The surface covered by the binder was a patch of helices, loops and the end of a strand on a DUF4911 domain-containing protein from Syntrophales. The binder was an antibody Fv, with residues numbered sequentially along each chain.

Target sequence: MIKKWFKLKRNHIAPVQFIVEGYEGMATVSTIDSHSAIIQICIMPDFVQEIVCVMESLKNKYFLEEIKYY

Starting design: VH: QVQLQESGPGLVKPSQTLSLTCTVSGYSSTNMGAINWIRQHPGKGLEWIGYIQPSGSTKYNPSLKSRVTISRDTSKNQFSLKLSSVTAADTAVYYCARLDVLFPYWGQGTLVTVSS VL: DVVMTQSPLSLPVTLGQPASISCRSSQSLLSSNGLIYLEWFQQRPGQSPRLLIYGASFRYSGVPDRFSGSGSGTDFTLKISRVEAEDVGVYYCYQRLQSPRTFGQGTKLEIK

Here is the predicted structure of the unmutated complex.
């Protein structure tokens, strides 16, 4: 499993989650901190490039900012 | 923009295999997703047949699982539905579709009639 | 299978008046991830279905704001605040939480 973290607007968490999880078997989304609107994307290793492309296509509409999270 | 088009014979005889192709334009690494097959019986509602994921993994409606195969031609953006041992009950409009929120697009549908 | 039951099956409406369509699922559509996997589709005469509402209450891009969805658990509603002539067609609720994915029977909306 490959993990990536994004900060976004709180009202965009659900739409982004529906979009990413629409790619069934490729990735799942978890809300890490709903107050600061941080989500974790768990990506199947075979689909990292595809999911990265999806997140890039969503970046401007949903104001996604990739972050490091430990 | 992703566009989907169904093609195949409009008439199939009972006991034969129904074979349809979904041609997908604009399908790429930035807009990949599961391709679903759905059918609509005359004067009735919609029935989900199954899908194929970008990985090649498939899932089928248990009501049809023994008779259905969904596949992809990896050298083309074409997806195939095969339904074996058809009867008149398989007469329907067949759609291929993306059912995800980013690209919720359906083909135009193709009528398949199962008749002698 | 999750059975999706729509009411009414036929809905004649006066132009400009509100319309309301119910959908009941035989199982909860609320996932452990907090999302509701209930969608509404519209099929205009002679056309393929198109997505109106996802997640029970989110309008798909480009859908007029006279369409709204509500509900949770097993009881869901699609509302049209003021029916227009272009709204004629069949409306389907749809679930994708459980396999197989299933649709309601459809509600035919007509202008009377």

Every structure and every verdict on binding here came from a model's prediction of the interface, and none was measured. Each candidate was made from the best design so far, called the baseline, and compared with it. The first baseline was the starting design, which the model could not place on the target with confidence.

## Candidate 1: light-chain 37

Light-chain Y37->L exchanged an aromatic side chain in CDR-L1 for a smaller aliphatic one. Without a reliable pose, the tyrosine had no known partners. The candidate scored below the baseline. Its placement was also uncertain, so contacts could not explain why.

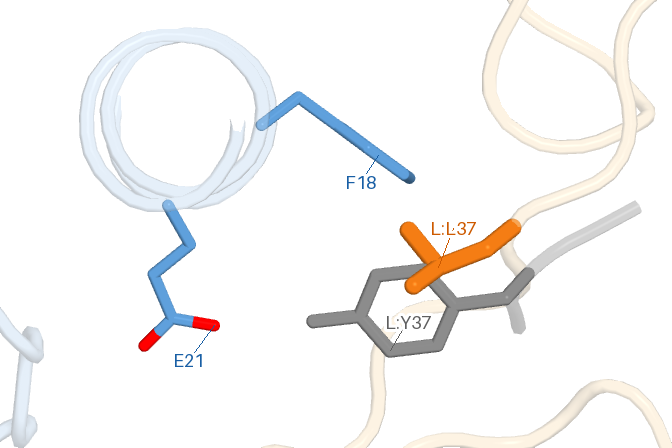
Light-chain Y37->L with target F18 and E21; in all close-ups the old side chain is gray, the new one orange and target residues blue. Only one of the repeated predictions is pictured each time, with dashes for its possible hydrogen bonds; only those that persist from model to model count as bonds in the text.

## Candidate 2: heavy-chain 98 and light-chain 35

Heavy-chain R98->N removed a positive charge from CDR-H3, while light-chain L35->I moved a side-chain branch in CDR-L1. Neither original residue had assignable contacts. Predicted affinity was lower. The pose remained unsettled, and the two effects could not be separated.

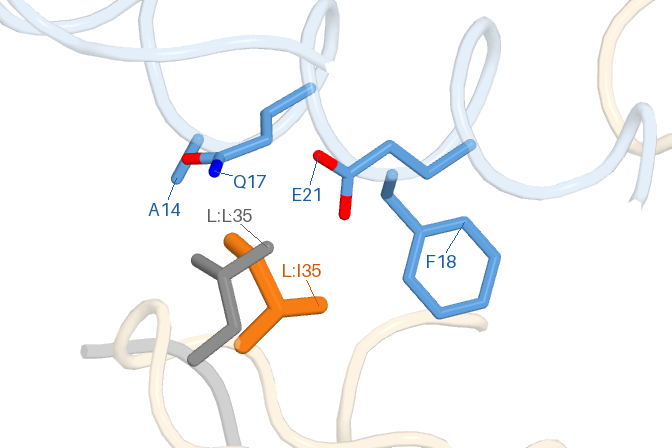
Light-chain L35->I with target A14, Q17, F18 and E21.

## Candidate 3: light-chain 35

Light-chain L35->F put an aromatic ring in place of the same leucine, its partners still unknown. By the model, this candidate was less likely to bind. No dependable interface emerged to suggest a cause.

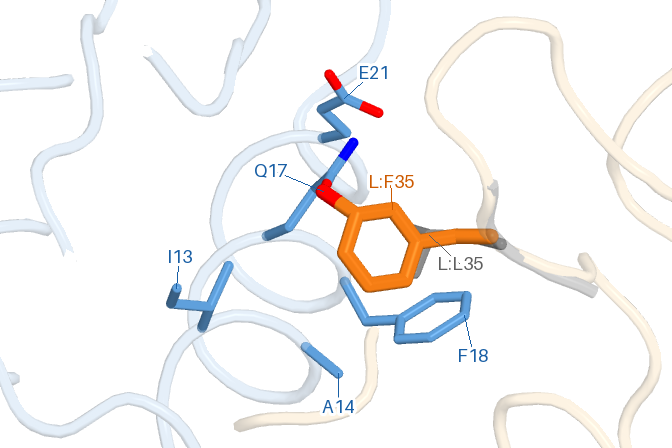
Light-chain L35->F with target I13, A14, Q17, F18 and E21.

## Candidate 4: heavy-chain 98

Heavy-chain R98->Y traded the CDR-H3 arginine, also without known partners, for a neutral ring. The result was expected to be a weaker binder, and again lacked a trustworthy pose. Both candidates lacking this arginine had fallen behind, a hint that its charge or reach mattered.

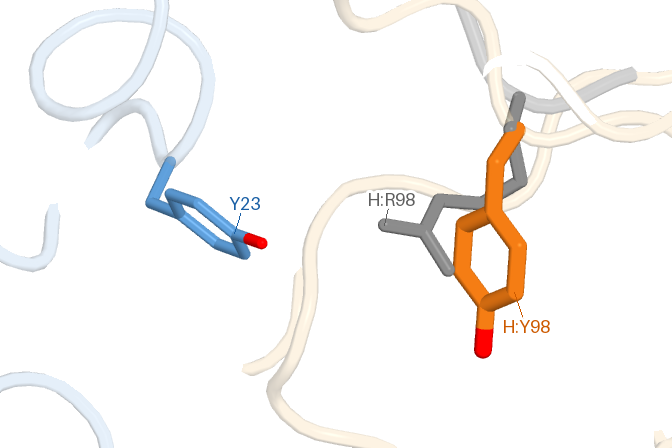
Heavy-chain R98->Y with target Y23.

## Candidate 5: heavy-chain 54

Heavy-chain P54->D replaced a CDR-H2 proline, whose contacts were undefined, with an acid. It scored below the baseline. Losing proline may have loosened the loop, but the pose was too uncertain to tell.

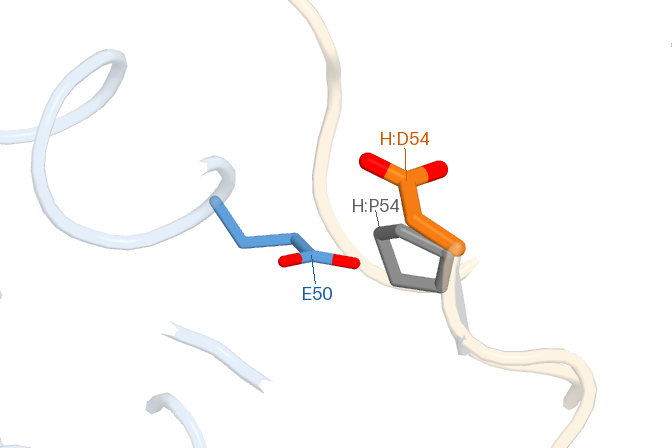
Heavy-chain P54->D with target E50, the old binder laid onto the new pose.

## Candidate 6: light-chain 96

Light-chain R96->Y took a positive charge out of CDR-L3, where no contacts could yet be assigned. Predicted affinity fell. The model still could not settle on a placement, leaving the reason open.

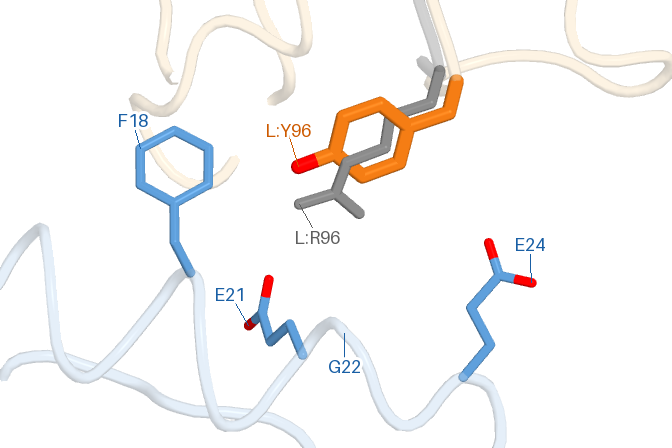
Light-chain R96->Y with target F18, E21, G22 and E24.

## Candidate 7: light-chain 37 and 61

Light-chain Y37->N put a small polar residue in CDR-L1, and light-chain S61->I a hydrophobic one in CDR-L2. What the old residues touched was unknown. The model judged the pair less likely to bind. With no firm pose, neither mutation could be singled out, and the starting design remained the baseline.

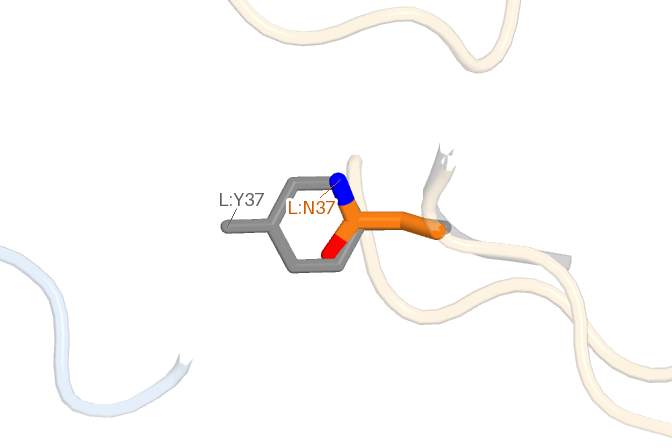
Light-chain Y37->N, the old binder laid onto the new pose, with no target residue close enough to draw.

## Candidate 8: heavy-chain 35

Heavy-chain I35->V trimmed one carbon from a CDR-H1 residue with no established contacts. This candidate was expected to be a stronger binder, and it became the baseline. The model now placed the antibody confidently, yet the valine made no consistent contact with the target. The effect was presumably indirect, perhaps through the seating of the heavy-chain loops.

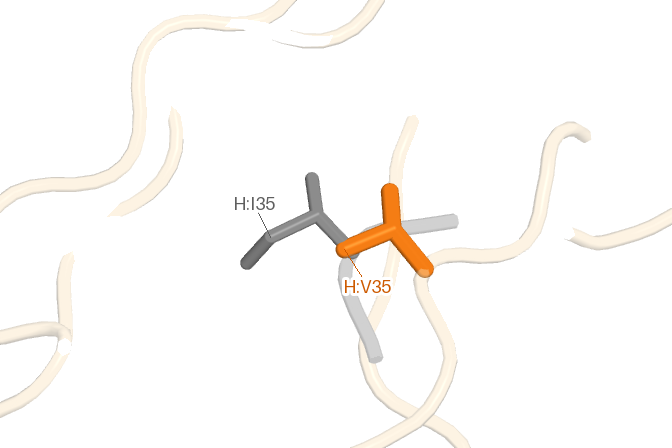
Heavy-chain I35->V, with no target residue close enough to draw.

## Candidate 9: heavy-chain 102 and light-chain 36

Heavy-chain L102->V shortened a CDR-H3 residue that rested against target I19, and light-chain I36->V shortened a CDR-L1 residue that grazed target F18. Predicted affinity was lower, and the pose became unreliable again. Shorter side chains may have failed to reach this hydrophobic stretch of helix, though either mutation could have been responsible.

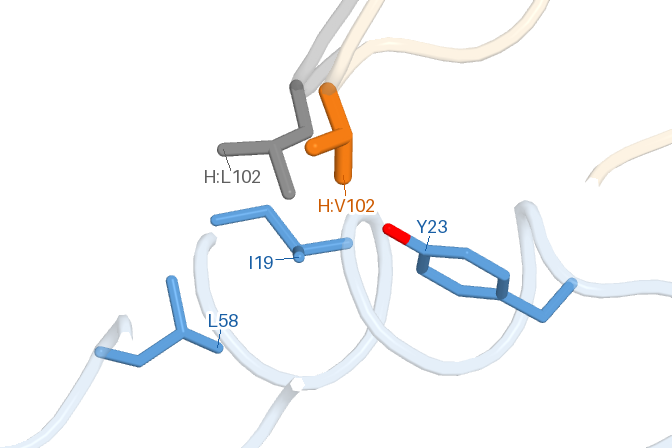
Heavy-chain L102->V with target I19, Y23 and L58.

## Candidate 10: heavy-chain 32

Heavy-chain M32->Q altered a CDR-H1 methionine that lay against target M26. The candidate scored far below the baseline and had no credible pose. Glutamine is about as long as methionine but ends in a polar amide, so the loss of hydrophobic packing was a likely cause.

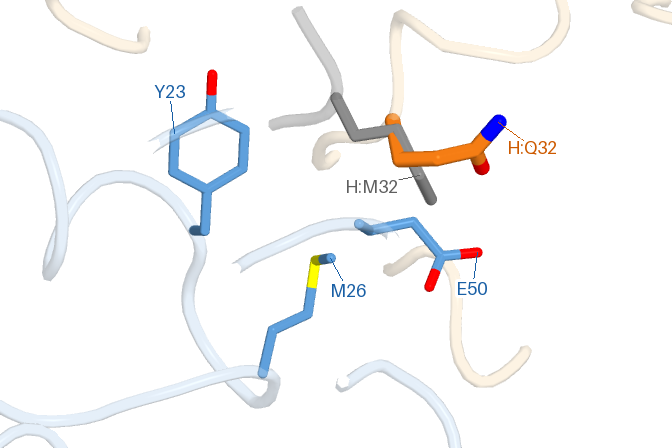
Heavy-chain M32->Q with target Y23, M26 and E50.

## Candidate 11: heavy-chain 53

Heavy-chain Q53->E added a negative charge in CDR-H2, where the glutamine brushed target E24. By the model, binding became less likely. The glutamate packed against target E24 with the two negative charges close together. Heavy-chain D100 and L102 gained packing on target G22 and Y23, respectively, but repulsion in this arrangement may have outweighed it. Candidate 8 remained the baseline.

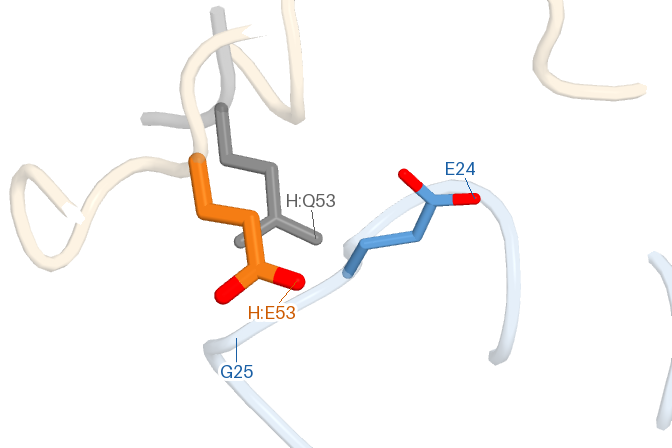
Heavy-chain Q53->E with target E24 and G25.

## Candidate 12: heavy-chain 100, light-chain 33 and 37

Heavy-chain D100->N neutralized a CDR-H3 residue that only skimmed target G22. In CDR-L1, light-chain N33->K changed a residue with no lasting contact, and light-chain Y37->W enlarged a ring that packed on target F18 and E21 and hydrogen-bonded to the latter. Predicted affinity rose, and all three were carried forward.

Heavy-chain N100 hydrogen-bonded to the backbone of target I19 and G22 and packed on target G22 and Y23. Its amide can donate to backbone carbonyls, which a charged aspartate cannot. Light-chain K33 hydrogen-bonded to target S30 and the backbone of target V29, while light-chain W37 kept the tyrosine's packing without its hydrogen bond.

Elsewhere, heavy-chain Q53 gained a hydrogen bond to the target E24 backbone, heavy-chain R98 gained one to target Y23, and heavy-chain S55 met target F47. Light-chain R96 lost its salt bridge to target E21. The added hydrogen bonds plausibly outweighed the losses, but no single mutation could take the credit.

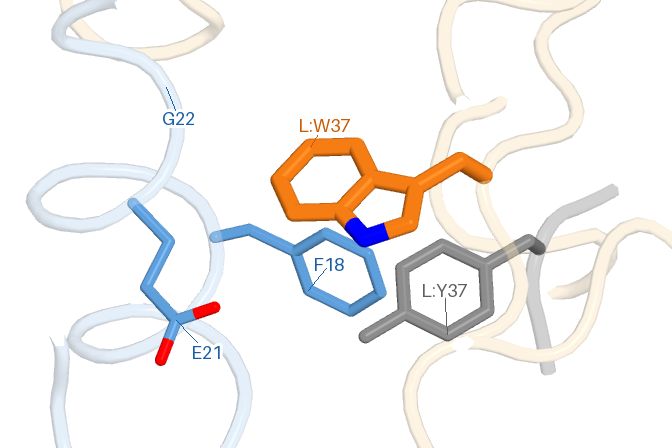
Light-chain Y37->W with target F18, E21 and G22.

## Candidate 13: heavy-chain 30 and light-chain 54

Heavy-chain T30->K changed a CDR-H1 residue with no regular target partner, and light-chain Y54->M replaced a framework ring lying against target F18. This was expected to be a much weaker binder. The lysine scarcely reached target F47, and the methionine packed on target I19 instead of F18. The contacts just gained by heavy-chain Q53, S55 and R98 disappeared. Losing the aromatic pairing may have shifted the whole interface, although the lysine could also have contributed.

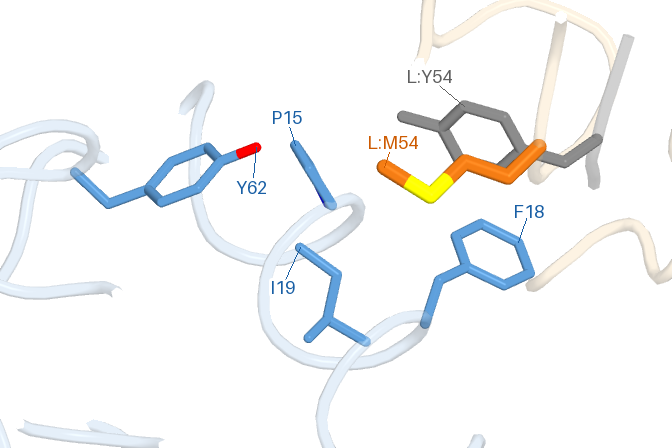
Light-chain Y54->M with target P15, F18, I19 and Y62.

## Candidate 14: heavy-chain 53

Heavy-chain Q53->E returned, now on candidate 12, where the glutamine hydrogen-bonded to the backbone of target E24. It scored above the baseline and replaced it. The glutamate lost that bond and packed on target E24, without the close approach of charges seen in candidate 11. The intervening mutations, which made the antibody more positive, may have eased the repulsion, but the contacts did not explain the gain itself.

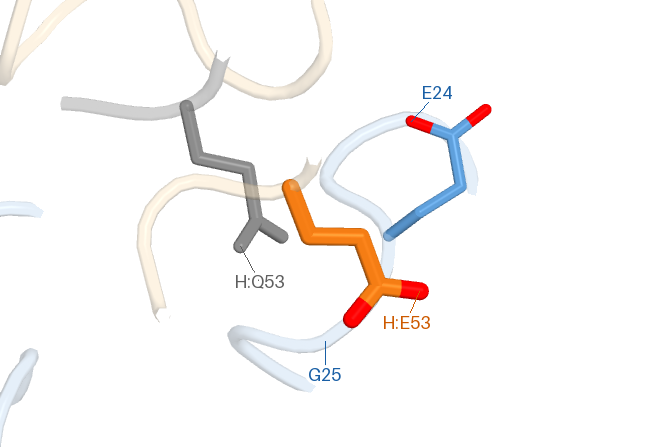
Heavy-chain Q53->E with target E24 and G25.

## Candidate 15: heavy-chain 31 and light-chain 99

Heavy-chain N31->S shrank a CDR-H1 residue in marginal contact with target Y23 and E50. Light-chain S99->L enlarged a CDR-L3 residue with no stable target contact. The model found this candidate more likely to bind, making it the new baseline.

Heavy-chain S31 packed on both target residues, and its backbone hydrogen-bonded to target Y23. Light-chain L99 still had no steady partner. Light-chain R96 gained a hydrogen bond to the target G22 backbone, while heavy-chain R98 and light-chain L35 lost packing on target Y23 and A14, respectively. The smaller serine may have let its loop sit closer, though neither mutation was tested alone.

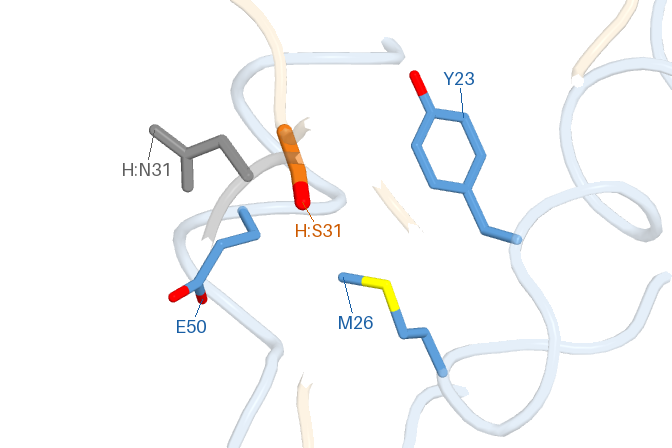
Heavy-chain N31->S with target Y23, M26 and E50.

## Candidate 16: heavy-chain 102

Heavy-chain L102->F enlarged the CDR-H3 leucine lying against target I19 and L58. Predicted affinity was about the same, so the leucine stayed. Phenylalanine kept both contacts and also reached target S57, suggesting room for a ring but no reward for it.

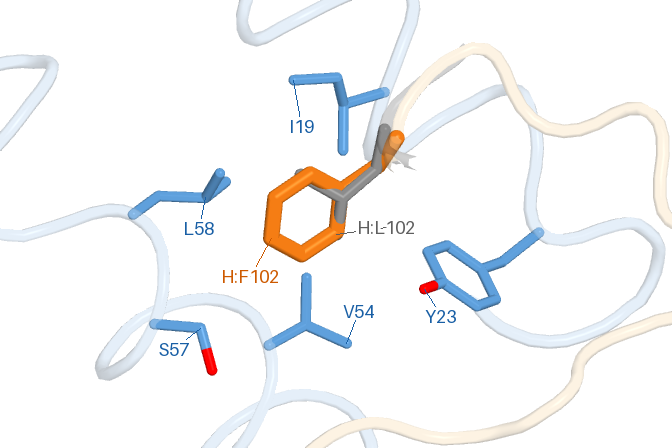
Heavy-chain L102->F with target I19, Y23, V54, S57 and L58.

## What the target asked of a binder

The best design was candidate 15, which scored far above the start and had a confidently predicted interface. It carried heavy-chain N31->S, I35->V, Q53->E and D100->N, with light-chain N33->K, Y37->W and S99->L.

Final design: VH: QVQLQESGPGLVKPSQTLSLTCTVSGYSSTSMGAVNWIRQHPGKGLEWIGYIEPSGSTKYNPSLKSRVTISRDTSKNQFSLKLSSVTAADTAVYYCARLNVLFPYWGQGTLVTVSS VL: DVVMTQSPLSLPVTLGQPASISCRSSQSLLSSKGLIWLEWFQQRPGQSPRLLIYGASFRYSGVPDRFSGSGSGTDFTLKISRVEAEDVGVYYCYQRLQLPRTFGQGTKLEIK

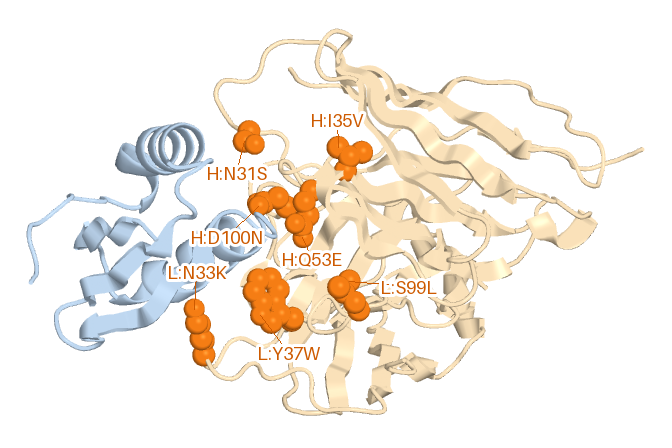
The whole final complex, with the target pale blue, the binder pale orange and side chains that differ from the start as orange spheres.

The predictions favored hydrophobic cover for the helix bearing target F18 and I19. Light-chain L35, W37, Y54 and F58 surrounded target F18, while heavy-chain V101 met both residues and heavy-chain L102 spanned target I19 and L58. Nearby, heavy-chain P54 covered target M26 and F47.

At the end of that helix and along the following loop, the favored design offered hydrogen bonds and positive charge. Heavy-chain N100 and light-chain R96 bonded to the target backbone, and heavy-chain R98 and the backbone of heavy-chain S31 engaged target Y23. Light-chain K33 formed a salt bridge with target E21, as light-chain R96 and R101 did with target E24. Valine at heavy-chain 35 helped without a direct contact.

The predictions argued against a polar replacement for heavy-chain M32 and against giving up heavy-chain P54, heavy-chain R98, or light-chain L35 or R96, though these last four were tested only without a reliable pose. Smaller residues at light-chain 37 also fared poorly, as did paired mutations that removed the light-chain Y54 ring or shortened heavy-chain L102. An acid at heavy-chain 53 was favored only in the setting where its charge stayed clear of target E24.